The target, a DUF4286 family protein from Flavobacteriales: MILYNVTINIDDEVHDEWLSWMKEVHIPDVMNTGYFVENKICKILAESEGGVSYSIQYLCKSMDELENYQKEHAPRLQKEHTDKYAGRFAAFRTLLEVVHKQDK

The starting nanobody: QVQLQESGGGLVQPGGSLRLSCAASGFTSSNFTDYWVRQAPEKGLEWVSTIEGSGGYIYYKDSVKGRFTVSRDNAKNTLYLQMNSLKPEDAAQYYCARFDFGSTIRRYRGQGTQVTVSS

The two are predicted to dock like this:
């Protein structure tokens, strides 16, 4: 399992609108591609010198599936976000492999 | 102690090219995102281009896509903006900036370098 993590800082002035749009439109659009089995969006609790920061996590079955998402959908979906919020956010992507999961 | 220092601005004719540099010093985090913004007189800051610290994720404002190329040389800690086919509307003060995703999320911006496109 591969965890596609997007760490993002969004400007205070657009935060509430952005969060609503993410939950109602953009994350569903990403999930509807069929390449991710789970999403989680978490507020980052670290101190910030402006804006609000989130970890947006998309769980994928394999690197091959993630690479197909990157070829087939990512340009369109990244453009969707950038067209709306350019200049109001910064993002950093991390690819993680799940090496252990334990449920209680 | 941390610093971003832009250079490479100047006067160029329409259709010409410039390469801007941004030297980063004093940063210890490897989790960061660099970007270029610009400001024309009496206008707000306008986002131009972004490159994430890994170098694998690059975005451009639509109006500069295909004309501008952002890159980074990690050995020199230097961000670049190659600007080709310059237009009068590209004239602005250009700033490099960094979001540092360390233990405190911090924003940094340089003092800028001027790009002038004369008719």
């Amino acid at each position: 399992m591969i965890l596609y993590n997007v760490t993002i800082n969004i400007d205070d002035e657009v935060h509430d609108e952005w969060l609503s749009w993410m939950k109602e439109v953009h994350i569903p659009d990403v999930m509807n591609t069929g390449y991710f089995v789970e999403n989680k969006i978490c507020k980052i609790l670290a101190e910030s010198e402006g804006g609000v920061s989130y970890s947006i996590q998309y769980l994928c079955k394999s690197m091959d599936e993630l690479e197909n998402y990157q070829k087939e959908h990512a340009p369109r979906l990244q453009k969707e976000h950038t067209d709306k919020y350019a200049g109001r956010f910064a993002a950093f992507r991390t690819l993680l492999e799940v090496v252990h999961k334990q449920d209680k | 102690q941390v610093q971003l220092q832009e250079s490479g601005g100047g006067l160029v004719q329409p259709g010409g090219s410039l390469r801007l540099s941004c030297a980063a010093s004093g940063f210890t985090s490897s989790n960061f995102t660099d970007y270029w913004v610009r400001q024309a007189p009496e206008k707000g800051l306008e986002w131009v281009s972004t490159i994430e610290g890994s170098g694998g994720y690059i975005y451009y404002k639509d109006s500069v896509k295909g004309r501008f190329t952002v890159s980074r040389d990690n050995a020199k800690n230097t961000l670049y903006l190659q600007m080709n086919s310059l237009k009068p509307e590209d004239a602005a003060q250009y700033y490099c900036a960094r979001f540092d995703f360390g233990s405190t999320i911090r924003r940094y911006r340089g003092q800028g370098t001027q790009v002038t496109v004369s008719s």

The site centers on the target's strand residues Thr7 to Ile10 and Phe89 to Leu95, with helices and acidic loops alongside. The nanobody's CDR1 and CDR2 loops sit by target Phe92 and Arg93, while CDR3 reaches toward target Asp11 and Glu49.

All structures and binding outcomes here are computational predictions, not measurements. Each variant is made from the best design so far, called the template. Mutated residues belong to the binder, and those they touch belong to the target. Numbering is sequential along each chain, without an antibody scheme.

## Variant 1: position 55

We begin with leucine in place of Gly55, a CDR2 residue with no steady target contact. Basically, this pushes predicted binding upward, and the variant becomes the template. Leu55 rests against Arg93 and Leu95, probably covering nonpolar surface that glycine leaves exposed.

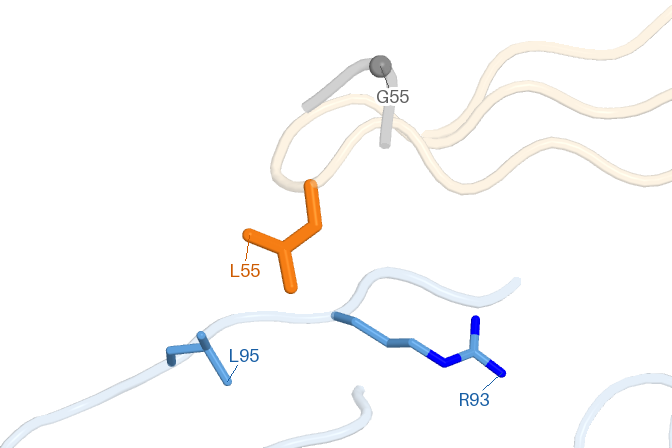
Leucine (orange) in place of Gly55 (gray, overlaid on the new pose), with target Arg93 and Leu95 (blue). The close-ups each come from a single predicted structure, whose polar contacts are dashed; a bond that most other predictions lack is treated as absent in the text.

## Variant 2: position 101

Next is arginine in place of Phe101, whose ring extends from CDR3 over Thr7, Ala90, Ala91 and Phe92. The computed call is weaker binding than the template's. Arg101 keeps only Phe92, and the pose shifts. This largely nonpolar patch seems poorly suited to a charged side chain.

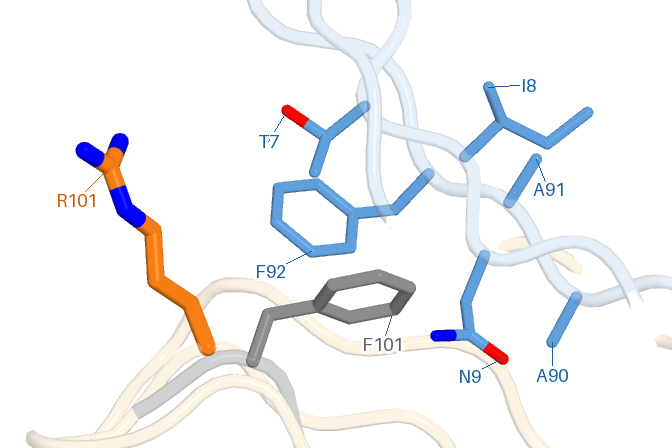
Arginine in place of Phe101, with target Thr7, Ala90 and Phe92.

## Variant 3: positions 55, 57 and 104

This variant has lysine in place of Leu55, tryptophan in place of Tyr57 and glycine in place of Thr104. In CDR2, Leu55 covers Arg93 and Leu95, while Tyr57 hydrogen-bonds to Gln70 and touches Gln78 and Arg93. CDR3's Thr104 meets Glu47.

Edited this way, the nanobody is expected to bind far less strongly. Lys55 only grazes Leu95, Trp57 keeps just Arg93, and Gly104 loses contact. Reduced packing across both loops may be responsible.

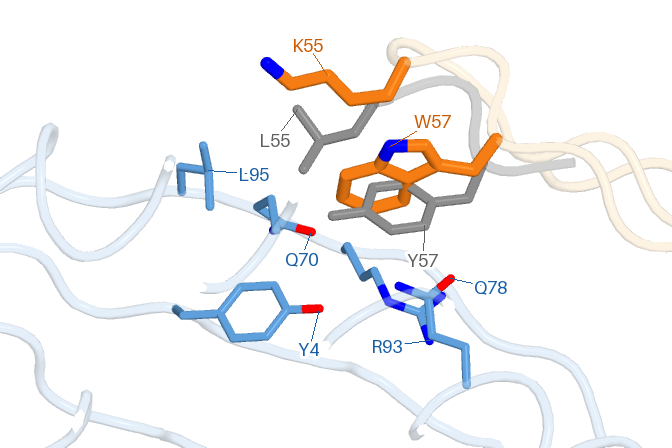
Tryptophan at 57 and lysine at 55, with target Gln78, Arg93 and Leu95.

## Variant 4: positions 30, 52 and 57

Here we have lysine in place of Ser30, aspartate in place of Glu52 and, again, tryptophan in place of Tyr57. Ser30 skims Phe92, while Glu52 touches Ala91 and holds Arg93 through a salt bridge and a hydrogen bond to its backbone.

Together, these push predicted binding downward. Lys30 makes no steady contact, the shorter Asp52 loses the salt bridge, and Trp57 meets Tyr4, Gln70 and Arg93 without tyrosine's hydrogen bond. Either polar loss could matter.

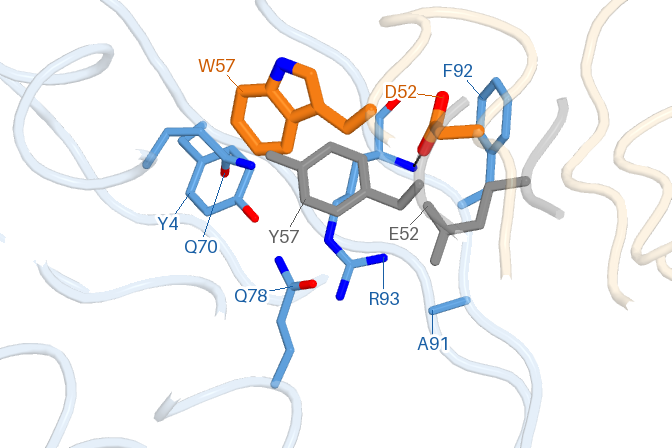
Tryptophan at 57 and aspartate at 52, with target Tyr4, Gln70 and Arg93.

## Variant 5: positions 55, 58 and 99

The mutations are phenylalanine in place of Leu55, threonine in place of Ile58 and valine in place of Phe99. Leu55 lies on Arg93 and Leu95, Ile58 has no steady partner, and CDR3's Phe99 touches Asn9 and Ala90.

The computed call is improved binding, so all three carry forward. Phe55 adds Tyr4 to leucine's contacts, Thr58 stays off the target, and Val99 keeps Ala90. The ring's wider reach plausibly helps, though its effect is not isolated.

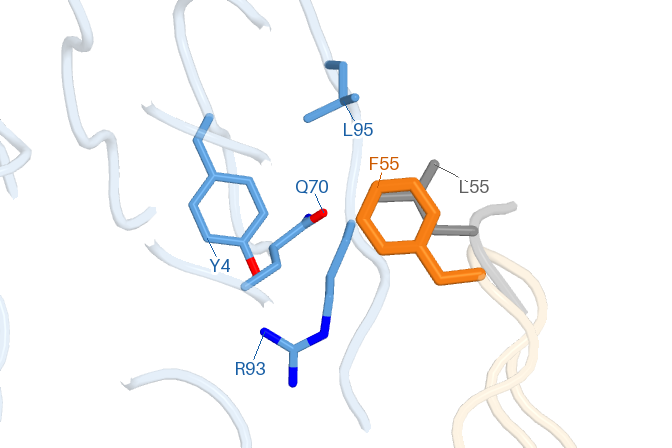
Phenylalanine in place of Leu55, with target Tyr4, Arg93 and Leu95.

## Variant 6: positions 33, 101 and 105

Now comes tryptophan in place of both Thr33 and Ile105, with valine in place of Phe101 on its nonpolar patch. CDR1's Thr33 touches Ala90 and hydrogen-bonds to Ala91's backbone. Ile105 touches Asn9 and pairs backbones with Glu49.

With these changes, the nanobody is predicted to bind much less strongly. Both tryptophans make broad contact, but Val101 keeps only Phe92, and binder Arg106 loses its salt bridge to Glu49. The added bulk apparently cannot make up for those losses.

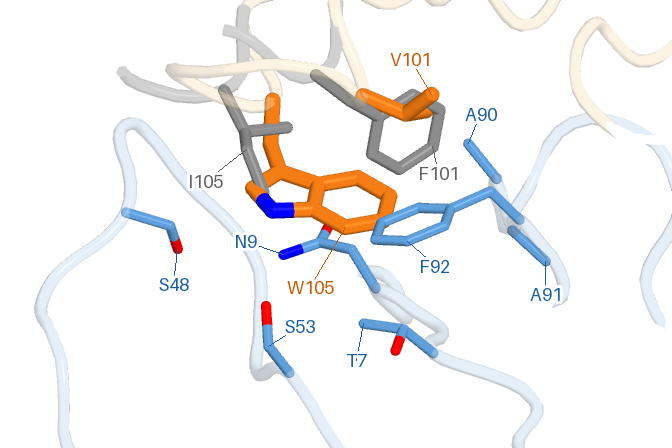
Tryptophan at 105 and valine at 101, with the old binder overlaid on the new pose, near target Asn9 and Phe92.

## Variant 7: positions 52, 54 and 55

CDR2 takes aspartate in place of Glu52, glycine in place of Ser54 and leucine in place of Phe55. All three old residues engage Arg93, with Ser54 hydrogen-bonding to its backbone and also touching Phe92.

The combination lowers modelled binding. Asp52 retains the salt bridge this time, but Gly54 makes only glancing contact and Leu55 misses Tyr4, suggesting a looser fit.

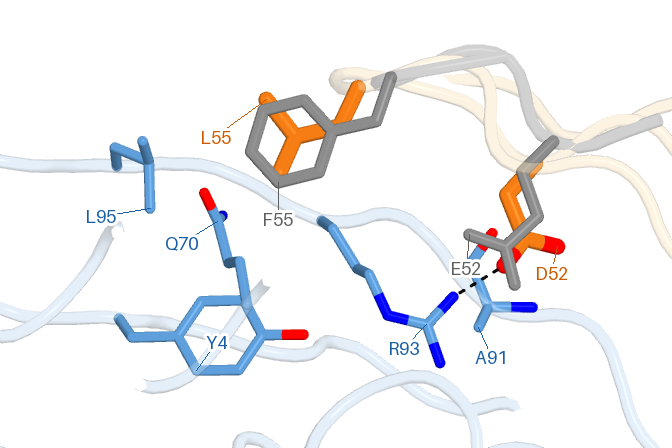
Leucine at 55 and aspartate at 52, with target Tyr4, Ala91 and Arg93.

## Variant 8: position 54

This time glycine in place of Ser54, the partner of Phe92 and Arg93, comes alone. The prediction is weakened binding. Gly54 hardly reaches either residue, and the hydrogen bond disappears. Serine's hydroxyl probably helps fasten the loop to the strand.

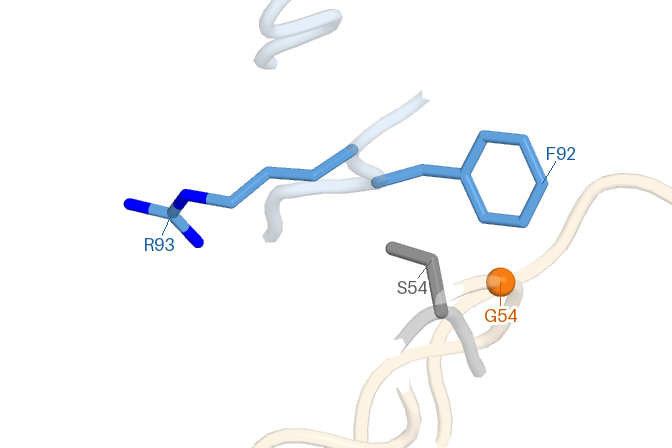
Glycine in place of Ser54, with target Phe92 and Arg93.

## Variant 9: positions 31, 53 and 105

This variant puts arginine in place of Asn31, leucine in place of Gly53 and tyrosine in place of Ile105. Asn31 rests on Phe92, which Gly53 only brushes, while Ile105 meets Asn9 and Glu49's backbone.

So edited, the nanobody is expected to bind more strongly, and it becomes the template. Arg31 keeps Phe92 and hydrogen-bonds to Thr94, Leu53 settles against Phe92, and Tyr105 reaches target Ile44 and Ser53. Any of these added contacts could contribute.

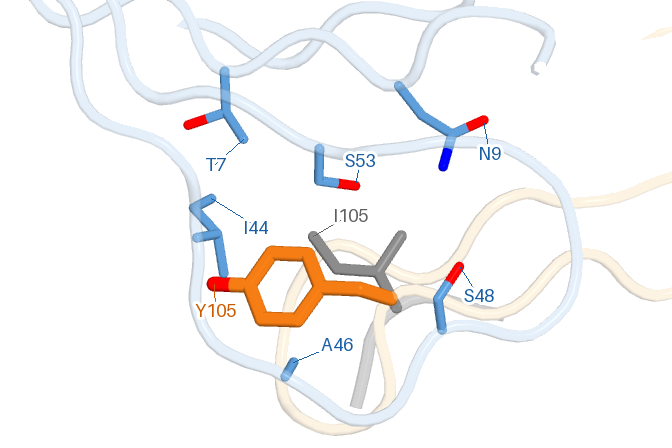
Tyrosine in place of Ile105, with target Ile44 and Ser53.

## Variant 10: positions 31, 99 and 105

Next is tyrosine in place of both Arg31 and Val99, with methionine in place of Tyr105. Arg31 contacts Phe92 and Thr94, Val99 touches Asn9 and Ala90, and Tyr105 covers Ile44 and Ser53.

These push predicted binding sharply downward. Tyr99 gains a hydrogen bond to Asn9, but Tyr31 loses the one to Thr94, and Met105 touches only Ser48. Lost contacts or crowding at 99 may explain the drop.

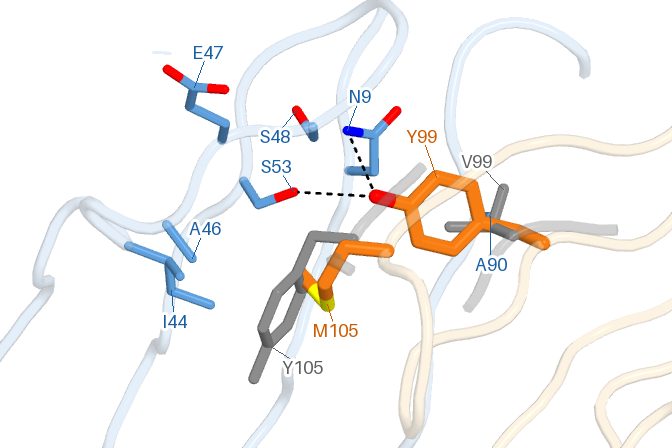
Methionine at 105 and tyrosine at 99, with target Asn9, Ile44 and Ser48.

## Variant 11: positions 31, 57 and 101

Here we have glycine in place of Arg31, phenylalanine in place of Tyr57 and histidine in place of Phe101. Arg31 and Tyr57 hydrogen-bond to Thr94 and Gln78 respectively, and Phe101 spans both central strands.

The computed call is weaker binding. Both hydrogen bonds vanish, although Phe57 keeps its packing, and His101 misses Ile8 and Asn9. The cost may be shared among all three.

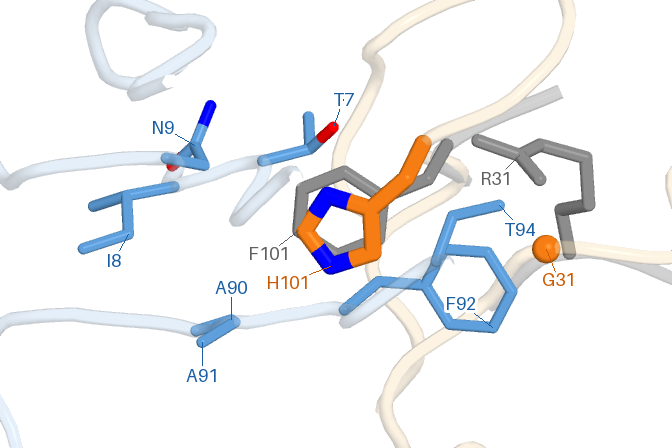
Histidine at 101 and glycine at 31, with target Ile8, Asn9 and Thr94.

## Variant 12: position 57

The sole mutation is glycine in place of Tyr57, which lies against Gln78 and Arg93. The resulting nanobody is predicted to bind less strongly. Gly57 has no steady contact, and binder Tyr59 loses its hydrogen bond to Arg93, so the ring may also help organize its neighbors.

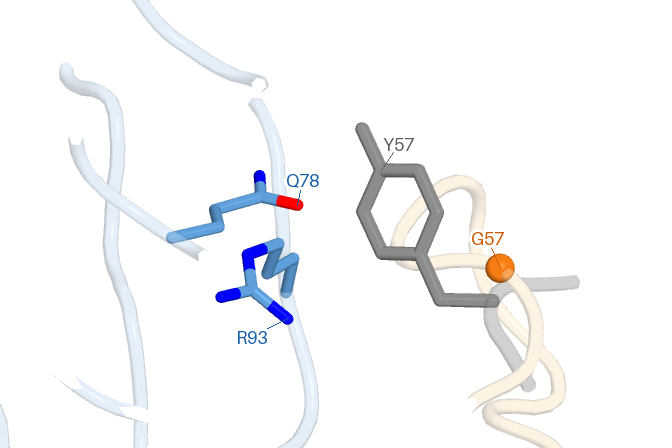
Glycine in place of Tyr57, with target Gln78 and Arg93.

## Variant 13: positions 31, 55 and 57

This variant has threonine in place of Arg31, leucine in place of Phe55 and glutamine in place of Tyr57. The old residues reach Thr94, Tyr4 and Gln78 respectively, and both rings touch Arg93.

Modelled binding falls steeply. Thr31 keeps only Phe92, Leu55 only Arg93, and Gln57 only the Gln78 hydrogen bond. Losing aromatic packing around Arg93 is a likely contributor.

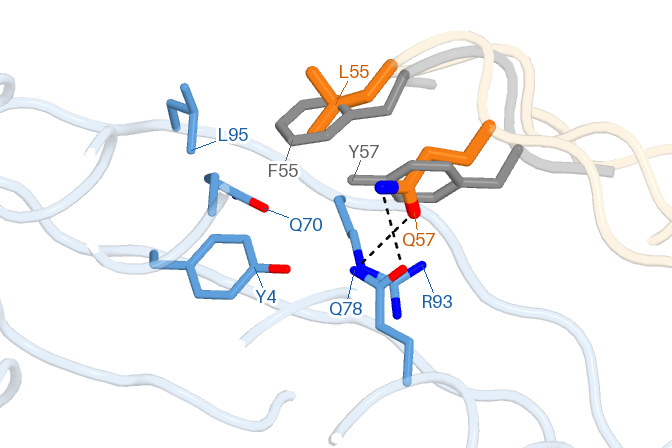
Leucine at 55 and glutamine at 57, with target Tyr4, Gln78 and Arg93.

## Variant 14: positions 33, 52 and 59

Now come isoleucine in place of Thr33, threonine in place of Glu52 and tryptophan in place of Tyr59. Thr33 hydrogen-bonds to Ala91's backbone, while Glu52 and Tyr59 make polar contacts with Arg93.

The prediction is greatly weakened binding. No reliable pose emerges, so new contacts cannot explain it, though all three mutations remove polar groups the template uses.

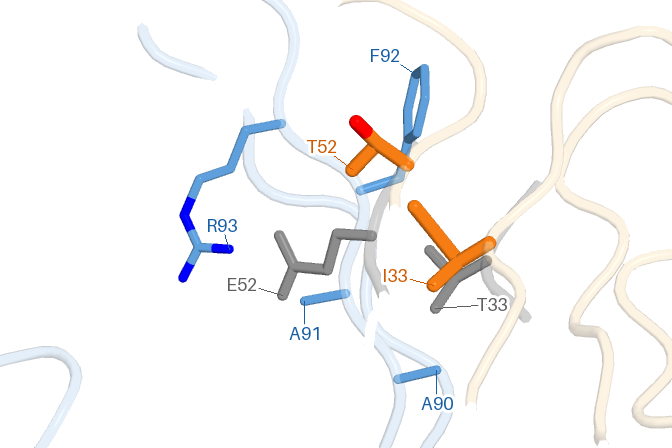
Isoleucine at 33 and threonine at 52, with target Ala91 and Arg93.

## Variant 15: position 107

CDR3 takes glutamate in place of Arg107. The arginine forms a salt bridge with Asp11, hydrogen-bonds to Asn9, touches Gly50 and pairs backbones with Glu49.

With this mutation, the nanobody is expected to bind far less strongly. Glu107 holds none of those contacts, probably because the acidic loops repel its negative charge.

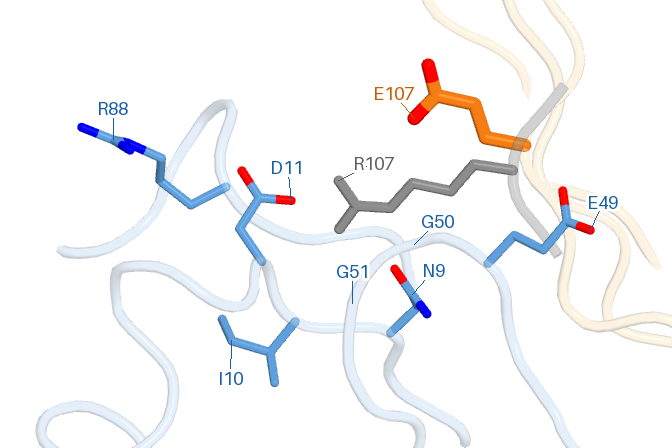
Glutamate in place of Arg107, with target Asn9, Asp11 and Glu49.

## Variant 16: positions 33, 53 and 55

The mutations are serine in place of Thr33, tyrosine in place of Leu53 and leucine in place of Phe55. The old residues line the target strand from Ala90 to Leu95.

Together, they drive predicted binding far down. Ser33 only skims Ala90 and Ala91, Tyr53 scarcely meets Phe92, and Leu55 keeps just Arg93. Even chemically similar replacements seem to spoil the close fit.

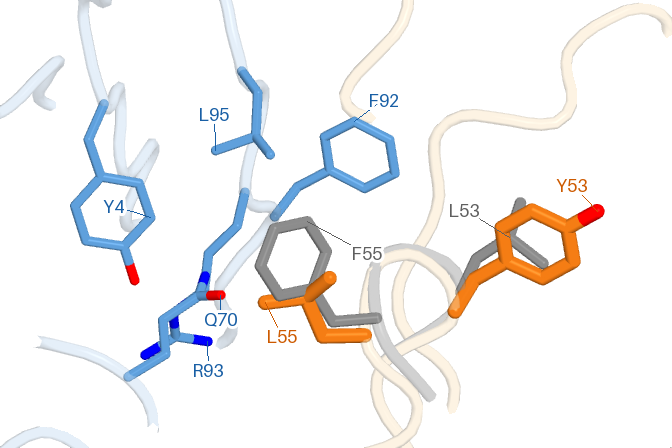
Leucine at 55 and tyrosine at 53, with target Tyr4, Phe92 and Arg93.

## Variant 17: positions 57, 101 and 107

Here we have asparagine in place of Tyr57, arginine in place of Phe101 and tyrosine in place of Arg107. The old residues engage Gln78, the central strands and Asp11 respectively.

The computed call is much weaker binding. The pose is too uncertain to read contacts from, but the result fits the predicted losses from mutating each position alone.

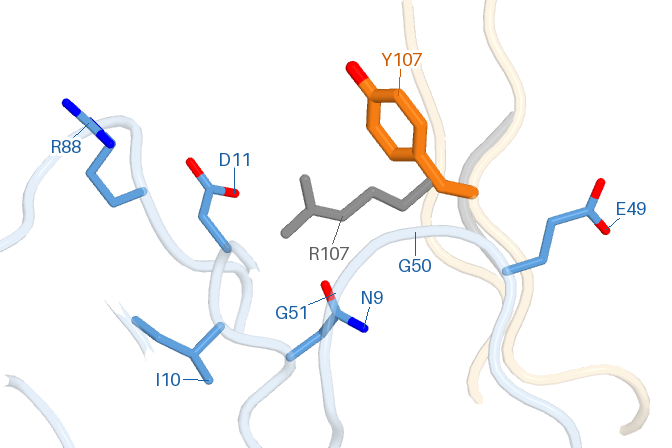
Tyrosine in place of Arg107, overlaid on the template's pose, with target Asp11 and Glu49.

## Variant 18: positions 54, 55 and 105

This variant puts glycine in place of Ser54, leucine in place of Phe55 and isoleucine in place of Tyr105. The old partners include Arg93, Tyr4 and Ile44 respectively.

Edited this way, the nanobody is predicted to bind far less strongly. Gly54 loses serine's hydrogen bond and Leu55 misses Tyr4. Ile105 touches Ser48 and pairs backbones with Glu47 and Glu49, which apparently does not compensate.

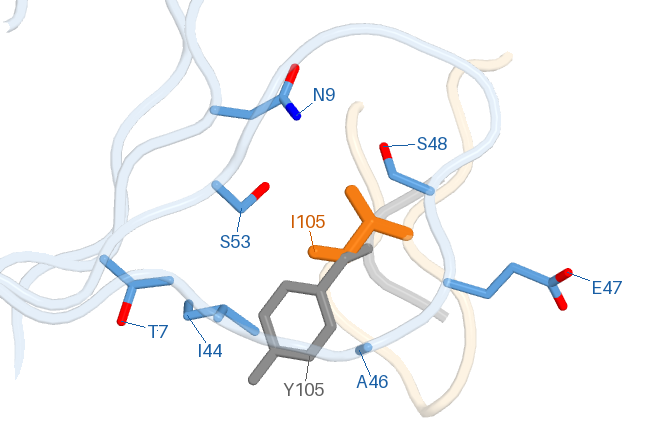
Isoleucine in place of Tyr105, with target Ile44, Glu47 and Ser48.

## What this target wants

The best design is variant 9, which also carries Phe55, Thr58 and Val99 and is predicted to bind far better than the start: QVQLQESGGGLVQPGGSLRLSCAASGFTSSRFTDYWVRQAPEKGLEWVSTIELSFGYTYYKDSVKGRFTVSRDNAKNTLYLQMNSLKPEDAAQYYCARVDFGSTYRRYRGQGTQVTVSS

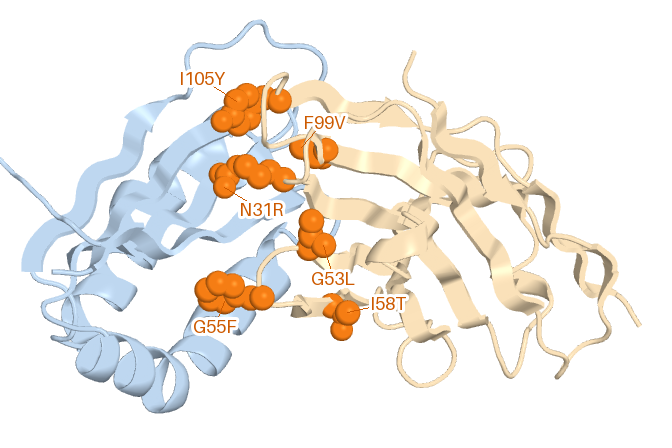
The final complex, with the target pale blue, the binder pale orange and side chains that differ from the start as orange spheres.

The predictions favor nonpolar cover over the target's strands, especially binder Phe101 and a large hydrophobic residue at 55. They also favor Ser54 hydrogen-bonding to the target backbone, Tyr57 against target Gln78 and Arg93, and a positive Arg107 facing target Asp11. Single mutations support each of these positions.

Evidence from combined mutations is less direct, but points to phenylalanine specifically at 55, Arg31 and Leu53 around target Phe92, a compact Val99, and Tyr105 against target Ile44. It also favors keeping the polar contacts of binder Thr33, Glu52 and Tyr59.

The predictions argue against arginine at 101, negative charge at 107 and glycine at 54 or 57. Bulk alone is a poor guide, since every variant that adds tryptophan is predicted to bind less well than its template.